# A minibinder at the surface of a four helix bundle

The target is a four helix bundle protein from Ekhidna sp.: MKVENVLMMAKIESFEELDCWKSSKELTILIYDICESEKFKTEFFAKDQLKRAALSSMNNIAEGFGRFSNKEFIRFLNFSTASLDEVHSMILLYSELGYISDMDKIRAIEILKKSKHQTLAFIKYLRTKL

The starting design is a 90-residue minibinder: MLEYSEDQVERVKNYFESLDLSPQKISDDDDESETIYSAVLENFDHGGLESEFVTIFLVIDEDGDASFFIDVADGEPTEDDVEAILDYLD

Backbone model:
Amino acid sequence: MKVENVLMMAKIESFEELDCWKSSKELTILIYDICESEKFKTEFFAKDQLKRAALSSMNNIAEGFGRFSNKEFIRFLNFSTASLDEVHSMILLYSELGYISDMDKIRAIEILKKSKHQTLAFIKYLRTKL
Amino acid sequence: MLEYSEDQVERVKNYFESLDLSPQKISDDDDESETIYSAVLENFDHGGLESEFVTIFLVIDEDGDASFFIDVADGEPTEDDVEAILDYLD
């Protein structure tokens, strides 16, 4: 690809192209799948809390993207990482209680760590622009 | 913050051109805009650097000038860390 083609590329202005949003969505999809397990079906409160935290991680990224300043964007990205920590805490508990298999626990934590790292890296970058 | 040479920037640009990634546009309310391409290297172990994650942003400003930003899992990347990463990308 020529350098000119890179500089002339059409730009897509949407939070859905953010890698951290993509990773938080991937986690959320997995959380919804985990909540469909037979063991988890009767745990109404537990799966509602887990789904809500997962959705918050991705939705805070989208909301921050829509803000007018990088300072506000950073604030919402920090809310997203806090929601990821909440998901992490619940996954550890529910795995110990037998609601989440060891394989699902490992996979969810891998995606969660990736999402958190991408979000923190983006925060660090945005801070250089303040 | 590390300042990067034109050669280092060109090496990063060559890597991202090979990836065919979608751009991420960032603007603030002062009408500054940037196009960002990002890549994540997982479980990086090369050139003396070990890091669970390495994040690389290629940044194109509104004038078309390129720069890059690198983050590693622990602390700030050193000049040696940056070279280890660029060597891996080559």

The binder lays its strands across the target's helices. The site includes the target stretch from K113 to K129, where lysines flank H117, Q118, A121, F122 and Y125, along with patches around E17 to D19 and F68. All structures and binding outcomes here are computed predictions, and none comes from an assay.

## The sheet against the target's C-terminal helix

What happens with E34L, in the binder's second strand?

Result: Predicted binding is reduced. Binder E34 forms a hydrogen bond with target Y125 and a salt bridge with K129. Leucine only grazes Y125, and the binder shifts, probably for want of these polar anchors.

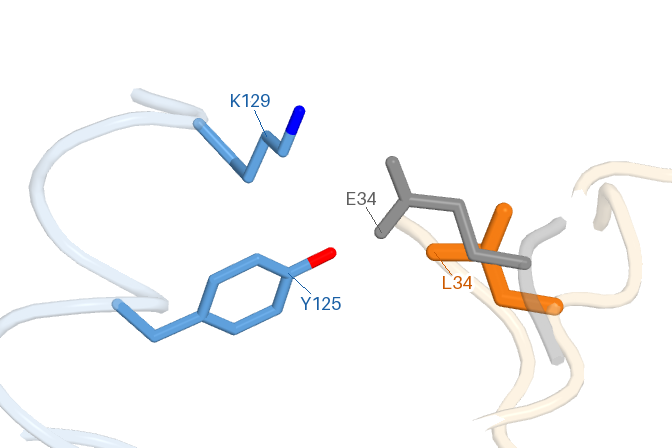
E34L beside target Y125 and K129, with the old side chain gray, the new one orange and target residues blue. These views use one predicted model apiece and draw its polar contacts as dashes; the description keeps to bonds found in a majority of the models.

How does V40K, on the same strand, fare?

Result: The design is predicted to bind far more weakly. Binder V40 rests against target Q118, whereas the lysine variant cannot be placed reliably. A long, positive side chain may be crowded here and repelled by nearby target lysines.

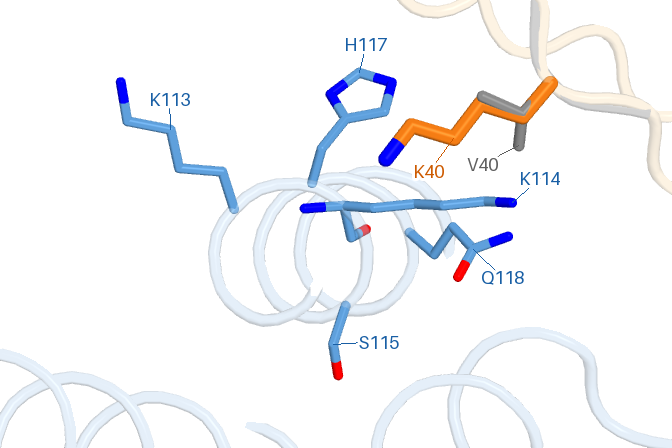
V40K laid onto the earlier design's pose, near target K113, K114, H117 and Q118.

What does F57M do in the fifth strand?

Result: It is computed to be unfavorable, so the starting design remains the current lead. Both side chains meet target A121, F122 and Y125, but the binder moves. Among other changes, its E76 gains a salt bridge with target K124, while its M1, K25 and D29 lose packing against target T128, E13 and S69. The rigid ring may help hold this design in place.

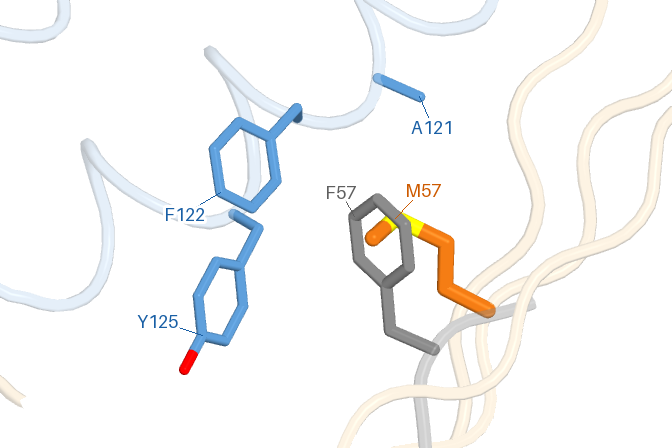
F57M against target A121, F122 and Y125.

## The first strand, the loops and the H117 patch

What follows from Q24V in the first strand together with P77L in a loop?

Result: Predicted binding is greatly improved, and both replacements enter the current lead. Binder Q24 lies against target E17 and L18 and hydrogen-bonds to the D19 backbone. Valine instead meets L18 and F65, and as the binder resettles, its I26 gains packing against target F65 and its E42 against K114. Binder position 77 has no lasting contact either way, so a better hydrophobic fit at 24 is the likelier cause, though the step does not separate the two.

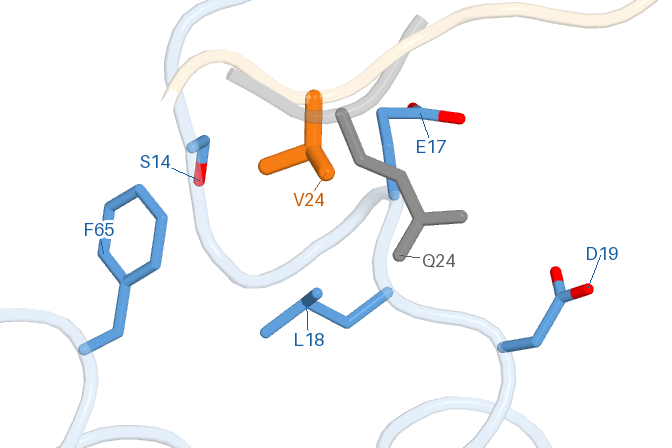
Q24V among target E17, L18, D19 and F65.

How do F53Q in the fifth strand and A73N in a loop perform together?

Result: The pair is predicted to bind much worse. Binder F53 spans target K113, K114 and H117, and glutamine loses K113. Binder N73 makes fuller contact with target H117 than alanine does, but binder T55 loses its hydrogen bond to that histidine. Either replacement could be responsible.

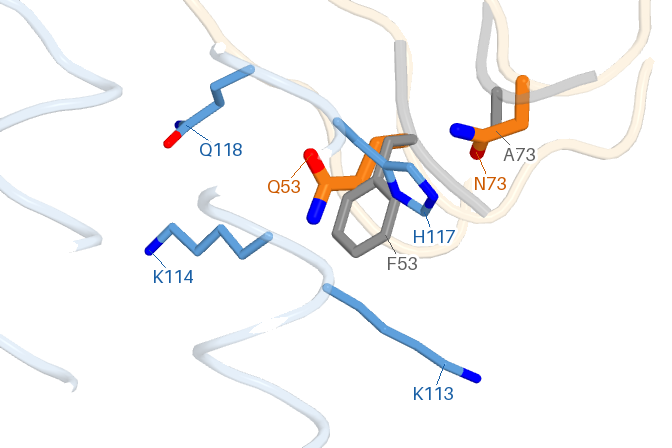
F53Q and A73N near target K113, K114, H117 and Q118.

What is the effect of S22L, in the loop before the first strand?

Result: Predicted binding is essentially unchanged, and serine stays. Both residues lean on target E17, whose charged side chain presumably offers little reward for extra hydrophobic bulk.

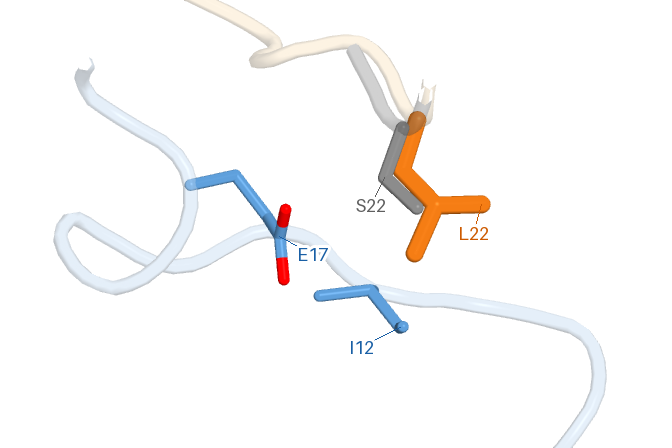
S22L near target I12 and E17.

What about L21K, next door?

Result: The design is predicted to bind more tightly and becomes the current lead. Leucine has no stable partner on the target, while lysine reaches target D19 to form a salt bridge, the likely source of the gain.

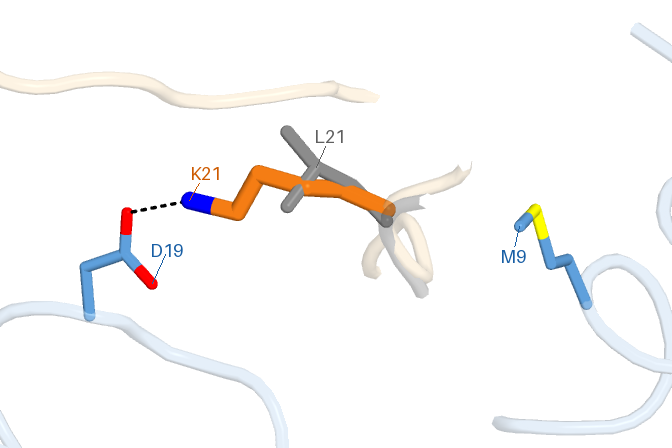
L21K near target M9 and D19.

## The aromatic center and the rim

What happens when the loop replacement D20N accompanies F57M?

Result: Predicted binding stays about level, and neither is kept. Binder position 20 has no settled contact in either form. Binder M57 retains target F122 and Y125 but loses A121, and binder S38 loses its hydrogen bond to target D19.

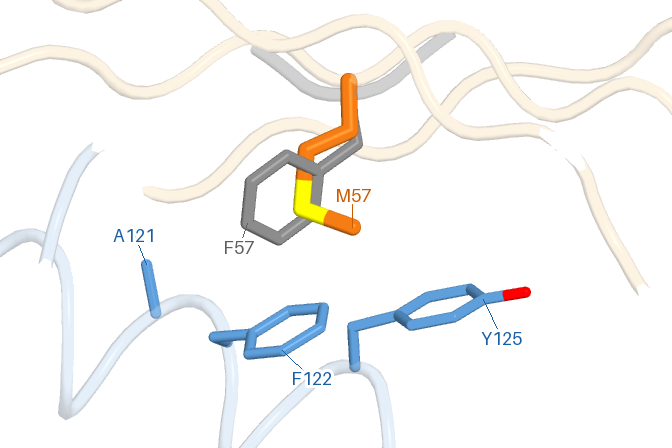
F57M with target A121, F122 and Y125.

How does E17P, in the binder's first helix, fare?

Result: It is computed to be neutral and is not adopted. Proline can disrupt a helix, but neither residue engages the target consistently.

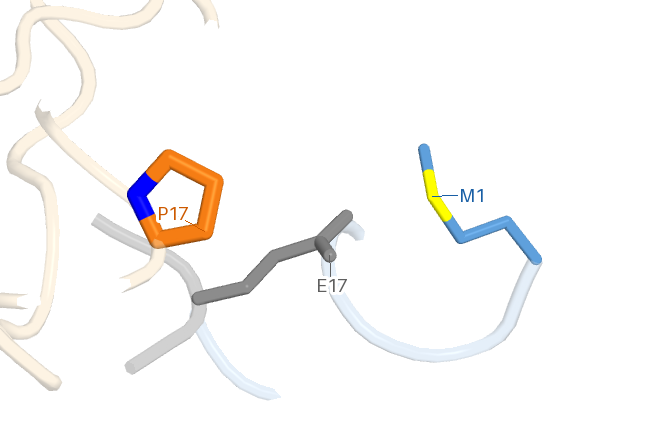
Binder E17P with target M1.

What does D28N do in the first strand?

Result: The design is predicted to bind about as well, and aspartate stays. Both side chains merely brush target F68 and N70, so the charge appears to matter little.

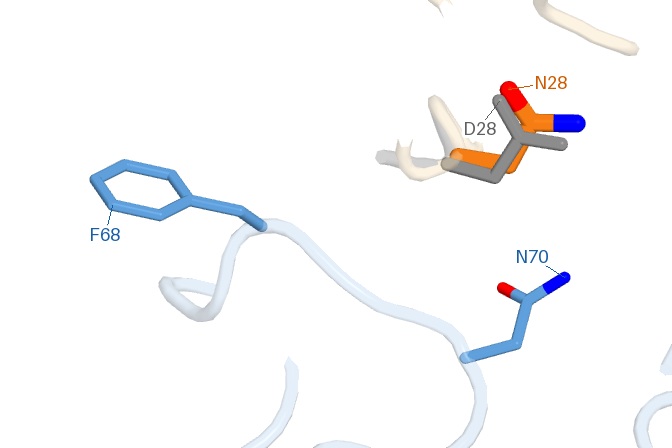
D28N beside target F68 and N70.

What does F57M do alone in the current lead?

Result: Predicted binding is about the same, and phenylalanine is retained. Methionine again gives up target A121, and the bond from binder S38 to target D19 disappears. The same replacement is unfavorable in the starting design, which suggests that its cost depends on the surrounding interface.

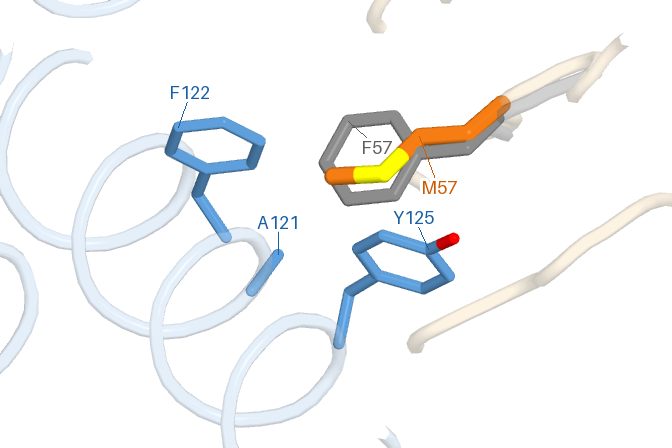
F57M next to target A121, F122 and Y125.

## The loop before the first strand and the sixth strand

How does the loop respond to K21Y?

Result: The design is predicted to bind more weakly, so lysine stays. The salt bridge to target D19 vanishes, and tyrosine, like the original leucine, finds no lasting contact. Positive charge seems to count here more than bulk.

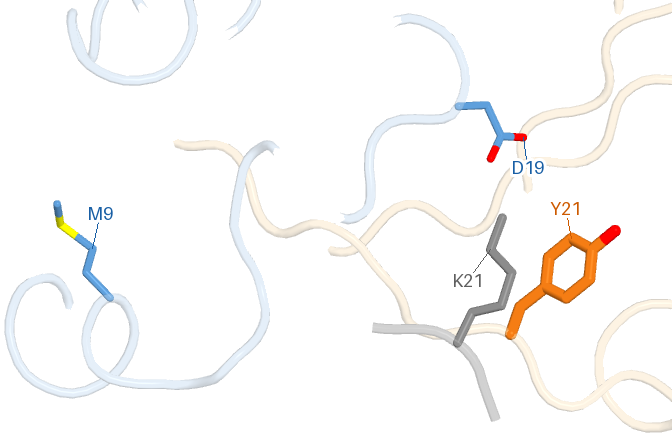
K21Y near target M9 and D19.

What comes of V72L in the sixth strand?

Result: Predicted binding hardly changes, and valine is kept. Valine skims target H117, and leucine also skims K124, apparently too lightly to matter.

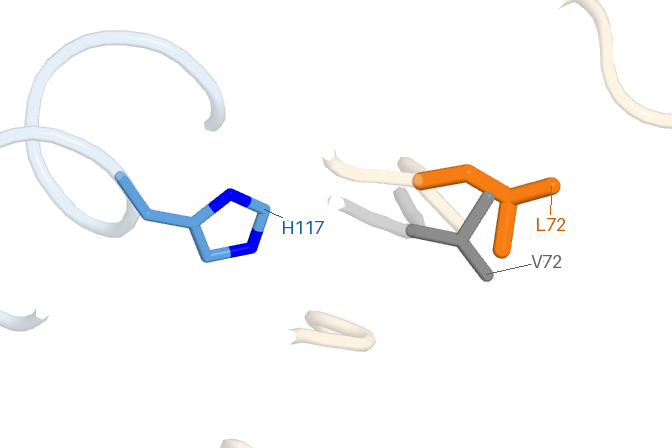
V72L beside target H117.

What is the effect of P23N, just before the first strand?

Result: It is computed to be unfavorable and is dropped. Proline only grazes target E17, whereas asparagine hydrogen-bonds to the backbone of target A10. These contacts do not explain the decline, although proline's stiffness may help shape the loop.

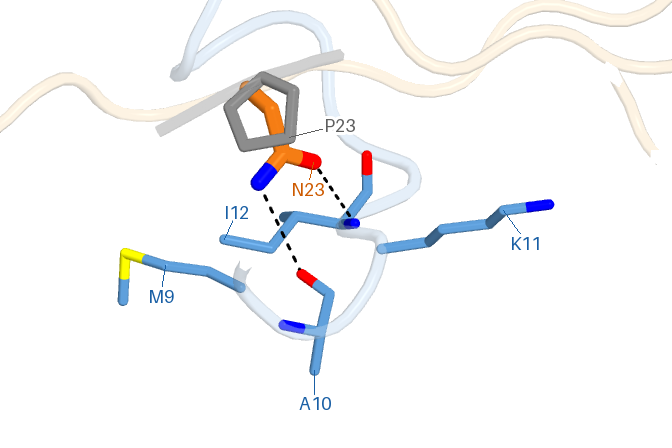
P23N near target M9, A10, K11 and I12.

## The first two strands around target Q118 and D19

How does V40T fare in the second strand?

Result: The design is predicted to bind better and becomes the current lead. Threonine preserves valine's packing against target Q118 and adds a hydrogen bond to it. Unlike lysine, it offers a polar group within valine's compact shape, which probably suits the space.

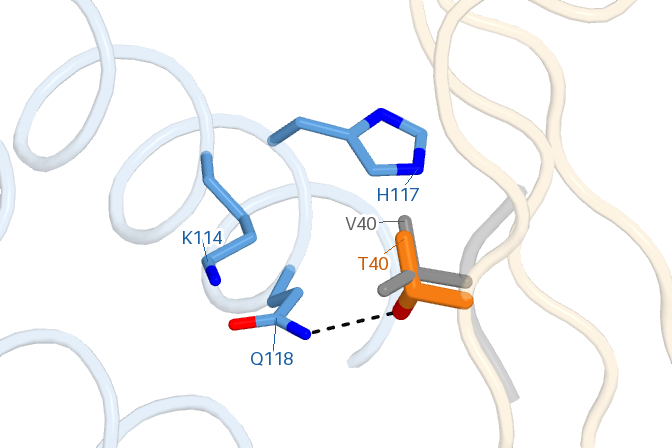
V40T with target K114, H117 and Q118.

What does S38G do on the same strand?

Result: It is computed to be neutral, and serine stays. Serine's hydrogen bond to target D19 gives way to a faint contact. That bond may be dispensable because binder K21 also engages D19.

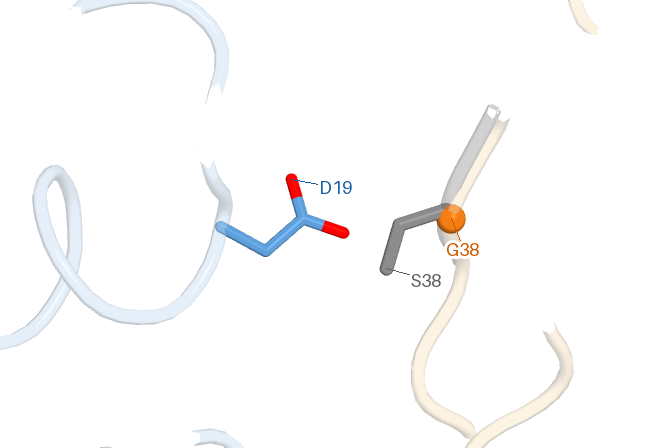
S38G beside target D19.

What follows from F16L in the first helix plus Y37R in the second strand?

Result: Predicted binding is roughly unchanged, and neither is carried forward. Binder position 16 makes no persistent contact in either form, and arginine loses only tyrosine's glancing touch on target M8.

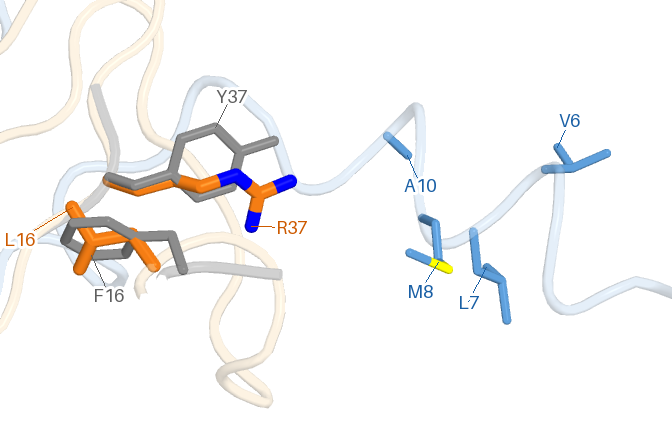
Y37R and F16L with target V6, L7, M8 and A10.

What happens with V24Q and T40V, which restore two starting residues?

Result: Predicted binding is sharply reduced, and the current lead stands. Glutamine regains target E17 and the D19 backbone bond but loses F65, while valine loses the hydrogen bond to target Q118 and scarcely reaches it. Both may contribute. Binder L77 is still present, which supports the inference that position 24 drives the earlier large gain.

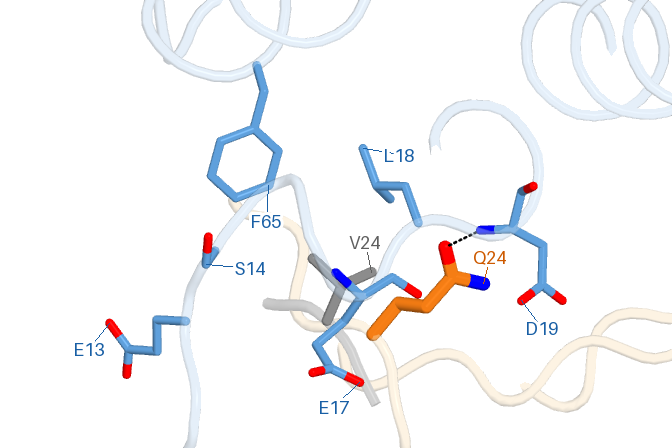
V24Q among target E17, L18, D19 and F65.

## The whole interface

The best design carries L21K, Q24V, V40T and P77L, has a confidently modelled interface, and is predicted to bind far more tightly than the start: MLEYSEDQVERVKNYFESLDKSPVKISDDDDESETIYSATLENFDHGGLESEFVTIFLVIDEDGDASFFIDVADGELTEDDVEAILDYLD

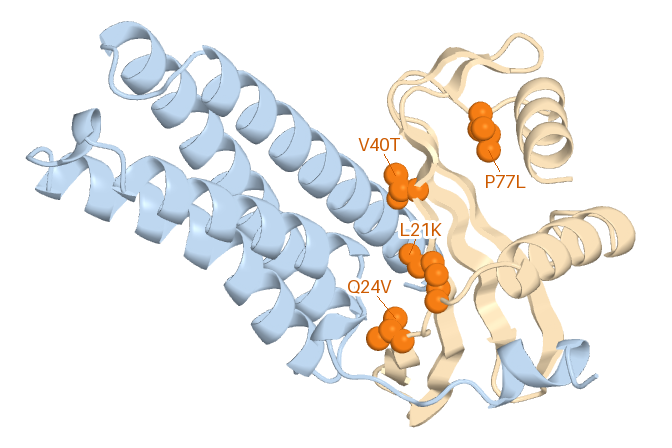
The final complex, with the target pale blue, the binder pale orange and side chains that differ from the start as orange spheres.

The predictions favor a sheet with a hydrophobic center. Binder V24 and I26 cover target L18, F65 and F122, while binder I36, F57, V59 and F69 gather around target Y125. Phenylalanine is the safer choice at 57, since methionine is tolerated only in some backgrounds. It also looks preferable at 53, across target K113, K114 and H117, although the evidence at 53 and 24 comes from paired replacements.

Around that center, the predictions favor matched polar partners: lysine at binder 21 for target D19, a compact threonine at 40 for Q118, and glutamate at 34 for Y125 and K129. Binder E42, T55 and D71 pair with target K114, H117 and K124, but no step tests them.

The predictions argue against lysine at binder 40, leucine at 34, uncharged bulk at 21 and asparagine in place of P23. Larger hydrophobic residues at 22 and 72 bring no predicted benefit.